# Side-chain swaps in a nanobody against chromate reductase

The target, a bacterial chromate reductase: MEGIIFITPEHNRSLPAALKNALDVGSRPYGKSVWNSKPAMIISSSISGISGFGANHHLRQSLTFLNMPTMQQPEIYLANVQDYFNEKGELVKEDSAKFLKDALKSYLNFAEKYLK

The starting nanobody: QVQLQESGGGLVQAGGSLRLSCAASGGTFLPIIMGWFRQAPGKEREFVAASSWIRDRTYYADSVRGRFTISRDNAKNTVYLEMNSLKPEDTAVYYCAANVLRFFGGILVLDGQFWGQGTQVTVSS

In silico complex, binder last:
């Protein structure tokens, strides 16, 4: 695992409990965190017009402690990001995927500084 | 999990042509770069060609530019290498390689490079 892209909905202006649990599980045992030094990008999503601002920044706070270099700019907020994937979890290949592709380009440019 | 399977290698005379294929399978993933490397006996593995979905570009080593063409079929997660005007110096085991994003419960994981088993290409004089 070389790097991580978090795609999170916003629940109660924060990240979902399941995602927080994944961060906690992956951080154990002490000294063997899977997160440490892995470059990250955050994509947050909401059905409201806010597009997941709270989840984005709450997640950033956790990733900072987990020592994950996290792409600072651009910040990425997508409406209804679940619509970008089919029932099998595959990316829909159409113009609707263009925003995700652009975000991935930015992430790869950022991550190259931390990947060998 | 993600597996790459090469095919299409074989024996061919100098000046001839071969088409290699590499199919990626195993789980839910998005191949962002797929390509080919080769290794002749006693030499280091060297880059041949790559296709980047992310950058919408193809890349070639100088030694094969103009003779080899890489293409991909995204629906099949397959990359092809059309090798023309083959030379004895092209004799090597050709390896498919891919960088993928795997989907895992609301995250995308960028893994290190995945490699195929290799397929032998032999170009006789």

The site combines the target's N-terminal strand, E2 to I7, with a helix spanning K101 to L115. The nanobody's CDR3 pairs with the strand, while CDR2 rests against the helix. Numbering is sequential along each chain, not an antibody scheme.

Every structure and binding outcome here is a computer prediction, not a measurement. Each round makes two swaps in the parent, the best nanobody so far, and only an improvement replaces it.

1. Swapping R to W at position 55 and D to E at 111 leaves predicted binding about unchanged. In CDR2, R55 hydrogen-bonds to target N109 and forms a salt bridge with E112. Tryptophan gives up both but leans on target K105, which may compensate. Position 111, in CDR3, only grazes the target either way.

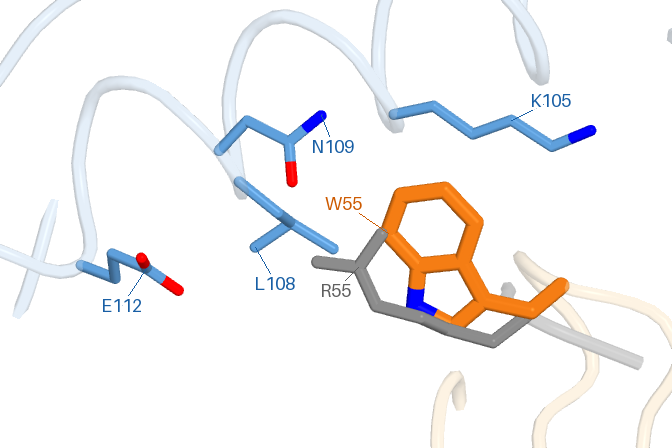
R to W at 55 beside target K105, L108, N109 and E112, with the old side chain gray, the new one orange and target residues blue. Each close-up shows one of several predicted models, with close polar atoms joined by dashes; only those that persist from model to model count as bonds in the text.

2. L to T at 108 with L to F at 110 is predicted to be strongly affinity-reducing. The parent's leucines hold the target strand through backbone hydrogen bonds, 108 to I5 and 110 to E2 and G3. The variant has no reliable pose, so the cause is hard to assign.

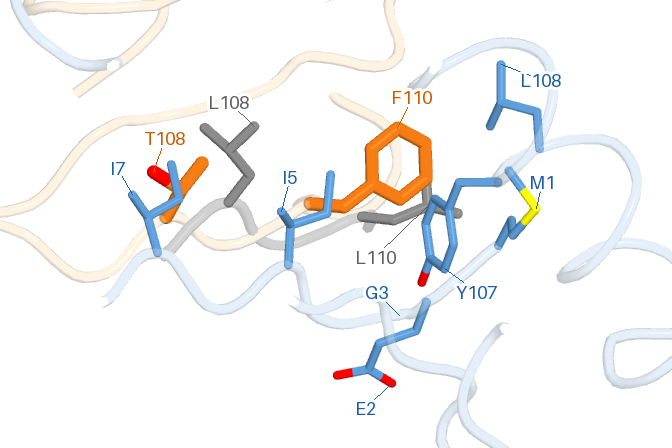
L to T at 108 and L to F at 110, near target G3, I5 and I7.

3. In silico, I to L at 32 with I to V at 54 looks like a downgrade. CDR1's position 32 still touches target L108, but the shorter V54 loses target L104 and L108. The neighboring binder residues W53, R55 and D56 all lose polar bonds, suggesting that CDR2 sits less snugly.

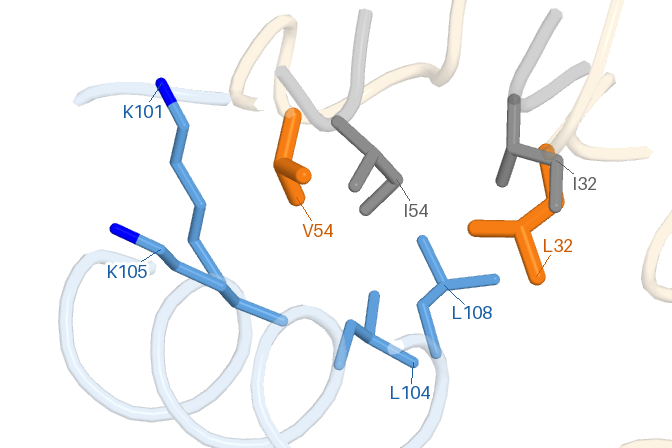
I to L at 32 and I to V at 54, near target K101, L104, K105 and L108.

4. I read I to V at 32 with D to E at 111 as a loss for predicted binding. Valine, one carbon shorter, no longer reaches target L108, and E111 makes no lasting contact. Since E111 was also present in the neutral first round, valine is the likelier cause.

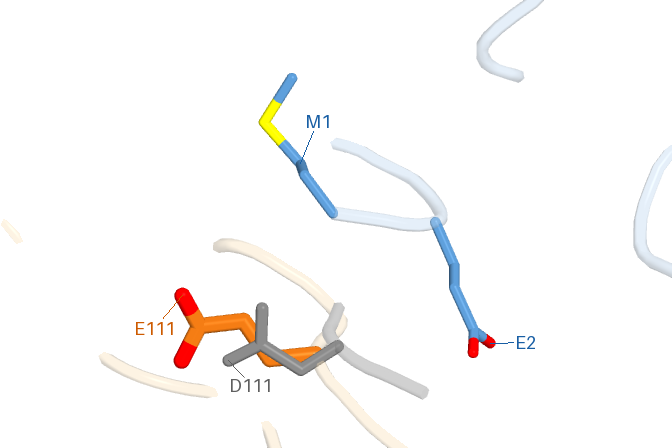
D to E at 111 beside target M1 and E2.

5. With R to Y at 55 and L to K at 101, the prediction is far worse than the parent's, and no convincing pose emerges. Binder L101 in CDR3 normally nestles against target I5 and L104. Position 55 has already accepted an aromatic, so I suspect the charge placed in that greasy patch.

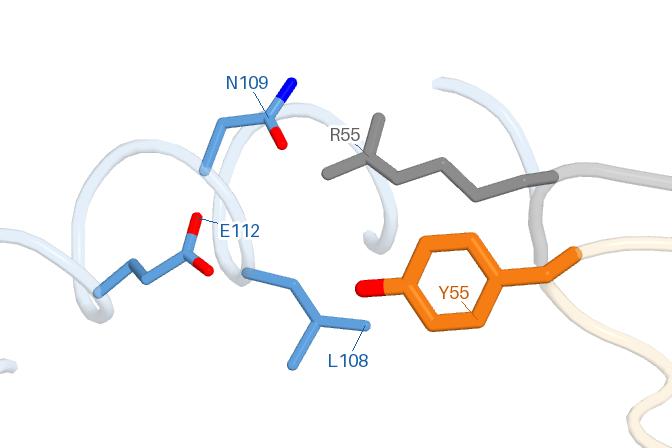
R to Y at 55 beside target L108, N109 and E112.

6. Swapping I to G at 107 and V to R at 109 sharply weakens predicted binding, leaving the pose uncertain. In the parent, I107 covers target I4 and F6, and V109 meets M1. Removing one hydrophobic side chain and charging the other could each undermine the strand pairing.

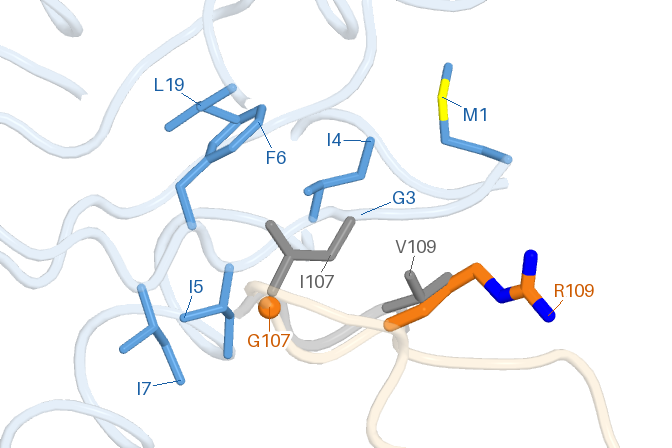
I to G at 107 and V to R at 109, along target M1 and G3 to I7.

7. L to N at 30 with L to K at 110 comes out as strongly affinity-reducing in the model. The parent's L30, in CDR1, touches target L91, and L110 lies over G3. Both nonpolar contacts receive polar replacements, but without a dependable pose neither can be singled out.

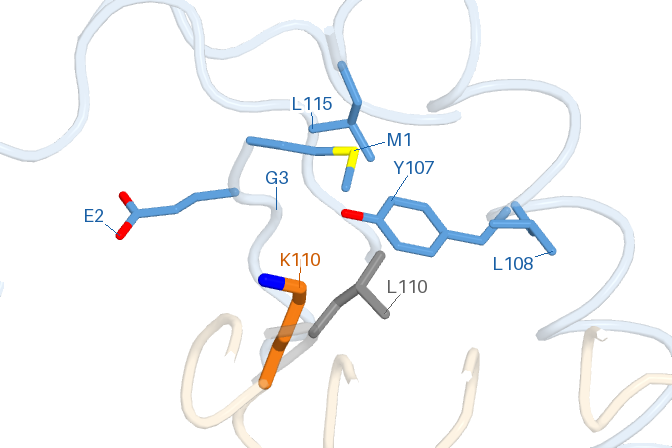
L to K at 110 near target E2, G3, Y107 and L108.

8. Checked computationally, T to N at 28 with I to S at 107 looks like a major downgrade, with no settled pose. CDR1's T28 rests on target G89. Serine is too small and polar to cover target I4 and F6 as isoleucine does, which may be the larger problem.

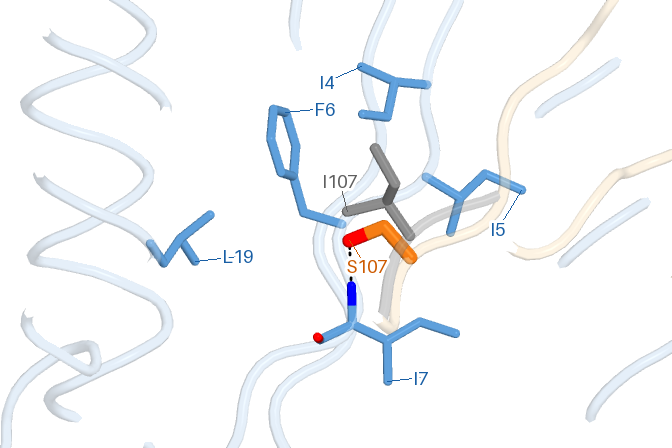
I to S at 107 beside target I4, F6 and L19.

9. To my eye, F to P at 103 with I to G at 107 is a heavy loss for predicted binding. The parent's F103, in CDR3, contacts target F85 and G89. Again there is no trustworthy pose, and stripping back I107 is the thread shared with rounds 6 and 8.

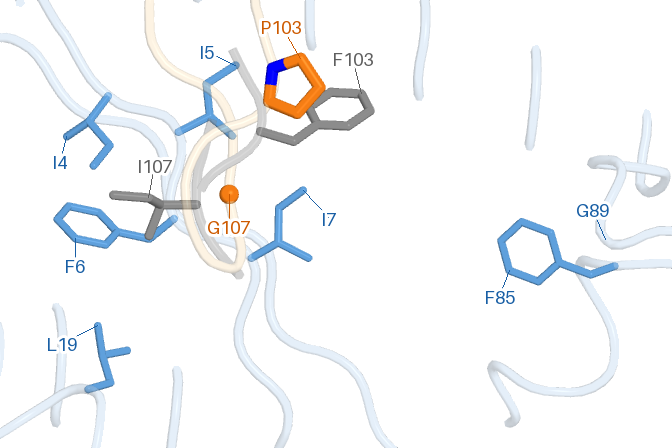
F to P at 103 and I to G at 107, with target I4, F6, F85 and G89.

10. G to L at 106 with G to A at 112 models better than the parent, and both swaps carry forward. L106 keeps the backbone hydrogen bond to target I7, while A112 turns a glancing touch on E2 into packing. Replacing flexible glycines may also steady CDR3, though the credit is shared.

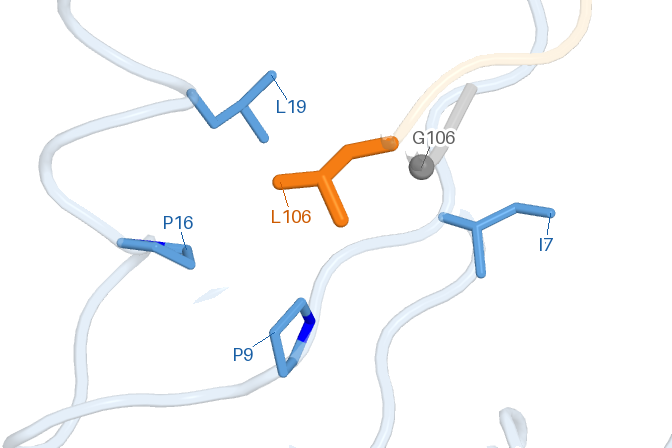
G to L at 106 near target I7, P9, P16 and L19.

11. Swapping L back to G at 106 and V to R at 109 greatly weakens predicted binding. G106 still bonds to target I7, but R109 loses the M1 contact, and binder L110 loses its backbone bond to E2. Glycine served in the starting design, so arginine probably does much of the damage.

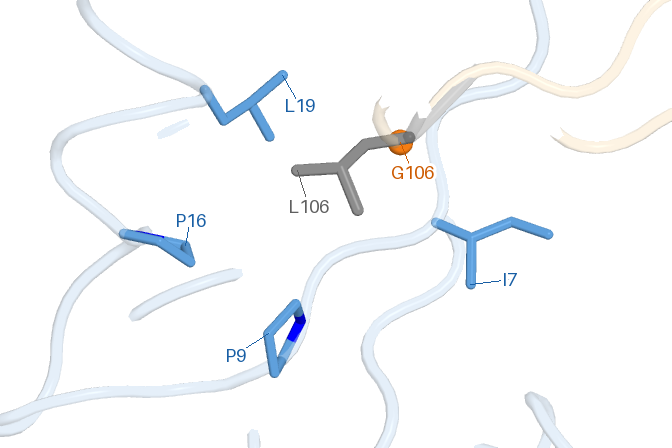
L to G at 106 near target I7, P9, P16 and L19.

12. L to I at 106 with L to F at 110 is affinity-reducing by prediction. Both keep their backbone bonds, I106 touches target L19, and F110 adds packing on E2 and L115. Yet binder I107 loses target I4, so the new contacts may come at the expense of the central fit.

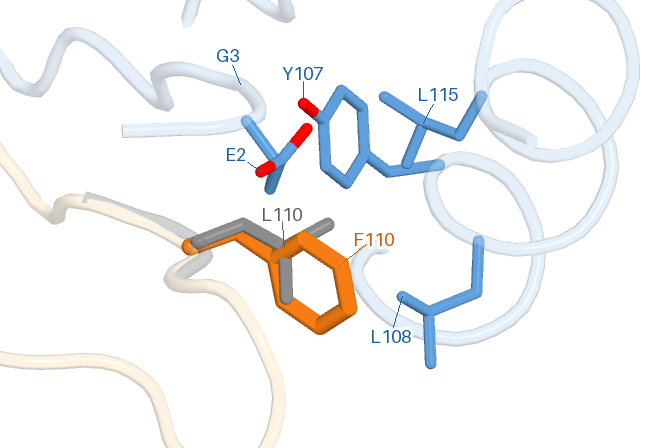
L to F at 110 among target E2, G3, Y107, L108 and L115.

13. In simulation, I to Q at 54 with I to L at 107 looks like a downgrade. L107 preserves the contacts with target I4 and F6, whereas polar Q54 keeps only K105, losing L104 and L108. The same CDR2 polar bonds vanish as in round 3, pointing to I54 as the loop's anchor.

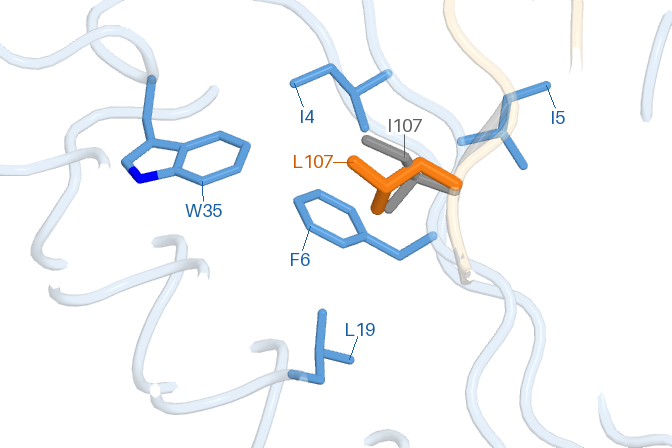
I to L at 107 among target I4, F6, L19 and W35.

14. As I see it, L to N at 101 with D to P at 111 is a severe predicted loss, with no credible pose. Asparagine is a poor chemical match for target I5 and L104, echoing the lysine in round 5. Proline could also distort the backbone just after the paired stretch.

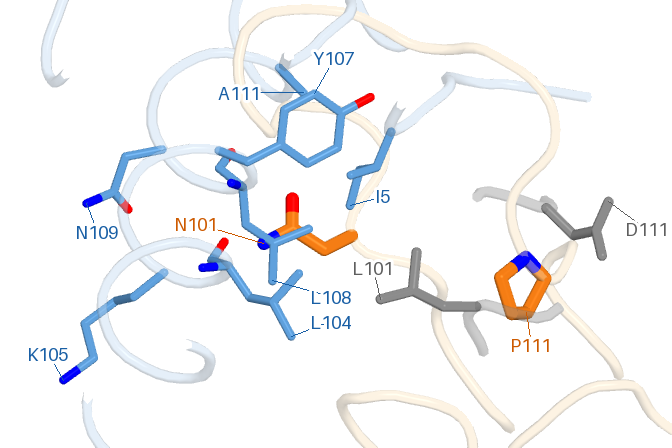
L to N at 101 and D to P at 111, laid onto the parent's pose near target I5, L104 and Y107.

15. L to M at 101 with V to L at 109 is computed to be roughly equivalent, so the parent stays. M101 keeps target I5 but loses L104, while L109 keeps M1 and adds I4. Both positions seem to tolerate a change of shape if they stay hydrophobic.

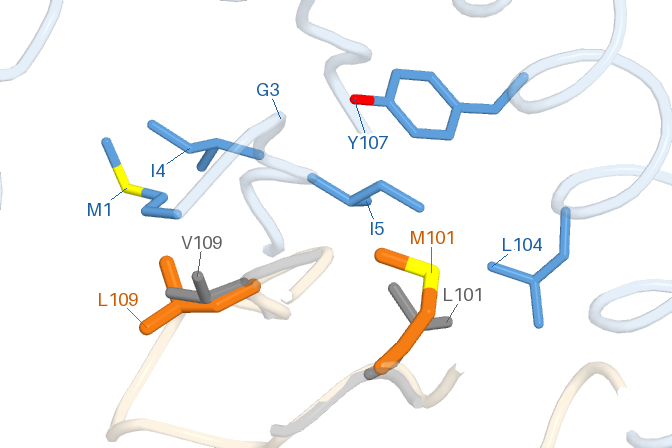
L to M at 101 and V to L at 109, near target M1, I4, I5 and L104.

16. Swapping S to D at 52 and F to L at 104 strengthens predicted binding, giving a new parent. Neither position, in CDR2 and CDR3 respectively, has a stable target contact before or after, and binder W53 loses its packing on target K101. The contacts do not explain this gain.

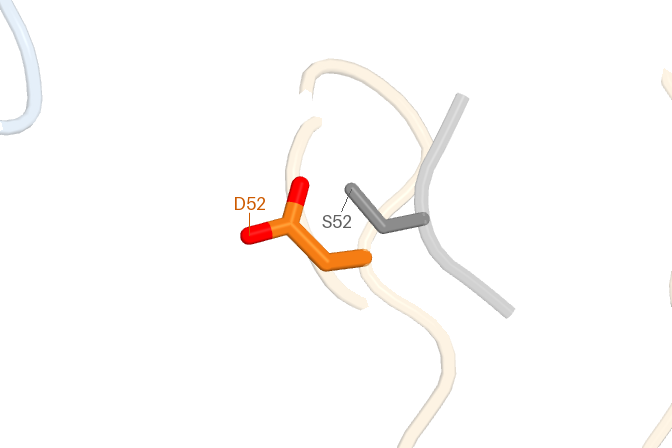
S to D at 52, with no target residue close enough to draw.

17. D to Y at 56 with D to G at 111 registers as affinity-reducing in the model. Uncharged tyrosine cannot keep D56's salt bridge and only brushes target K101. Near G111, binder V109 shifts from M1 to E2, and L110 loses its backbone bond to E2. Either disturbance could account for the drop.

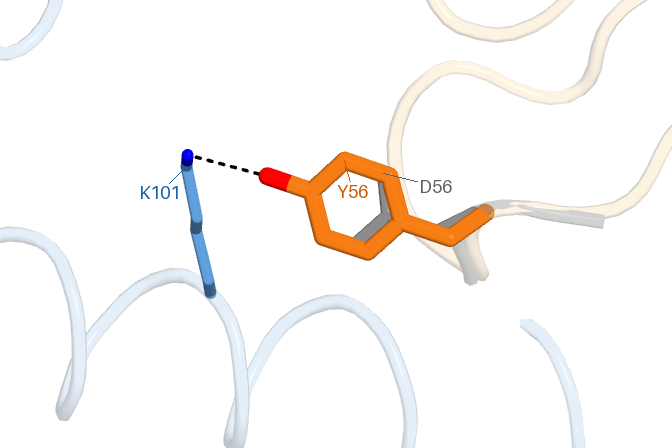
D to Y at 56 beside target K101.

18. In silico, F to P at 103 with L to A at 108 looks like an upgrade, and both are kept. P103 gives up target F85, and A108 sheds its packing on I5 and I7 but retains the backbone bond to I5. Binder R72 also no longer sits near the like-charged target K101. That relief, or a stiffer loop, might outweigh the lost packing.

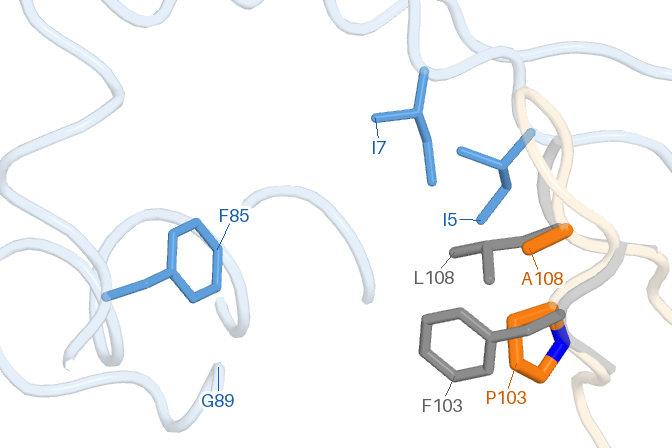
F to P at 103 and L to A at 108, with target I5, I7, F85 and G89.

The best design combines rounds 10, 16 and 18. It has a confidently modelled interface and is predicted to bind far better than the start: QVQLQESGGGLVQAGGSLRLSCAASGGTFLPIIMGWFRQAPGKEREFVAASDWIRDRTYYADSVRGRFTISRDNAKNTVYLEMNSLKPEDTAVYYCAANVLRPLGLIAVLDAQFWGQGTQVTVSS

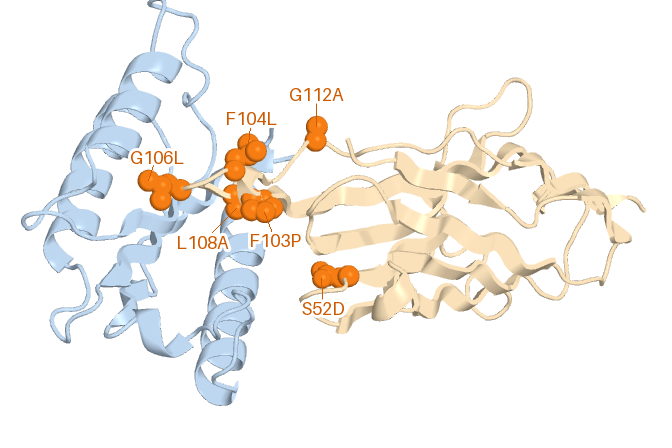
The final complex, with the target pale blue, the binder pale orange and the changed side chains as orange spheres.

So what does this target want? The predictions favor a CDR3 that pairs with the N-terminal strand through backbone bonds from binder positions 106, 108 and 110. The best design has leucine at 106, against target L19, and at 110, while alanine suffices at 108 and packs on E2 from 112. Binder positions 101, 107 and 109 want hydrophobic side chains, facing target I5 and L104, I4 and F6, and M1 respectively.

On the helix, the predictions favor isoleucine at binder positions 32 and 54, plus D56 opposite target K101. R55 complements target E112 but seems replaceable by tryptophan. Avoid shortening 32 or 54, cutting 107 down to glycine or serine, or putting polar or charged residues at 54, 101, 109 or 110. Because every swap came with a partner, these preferences remain inferences.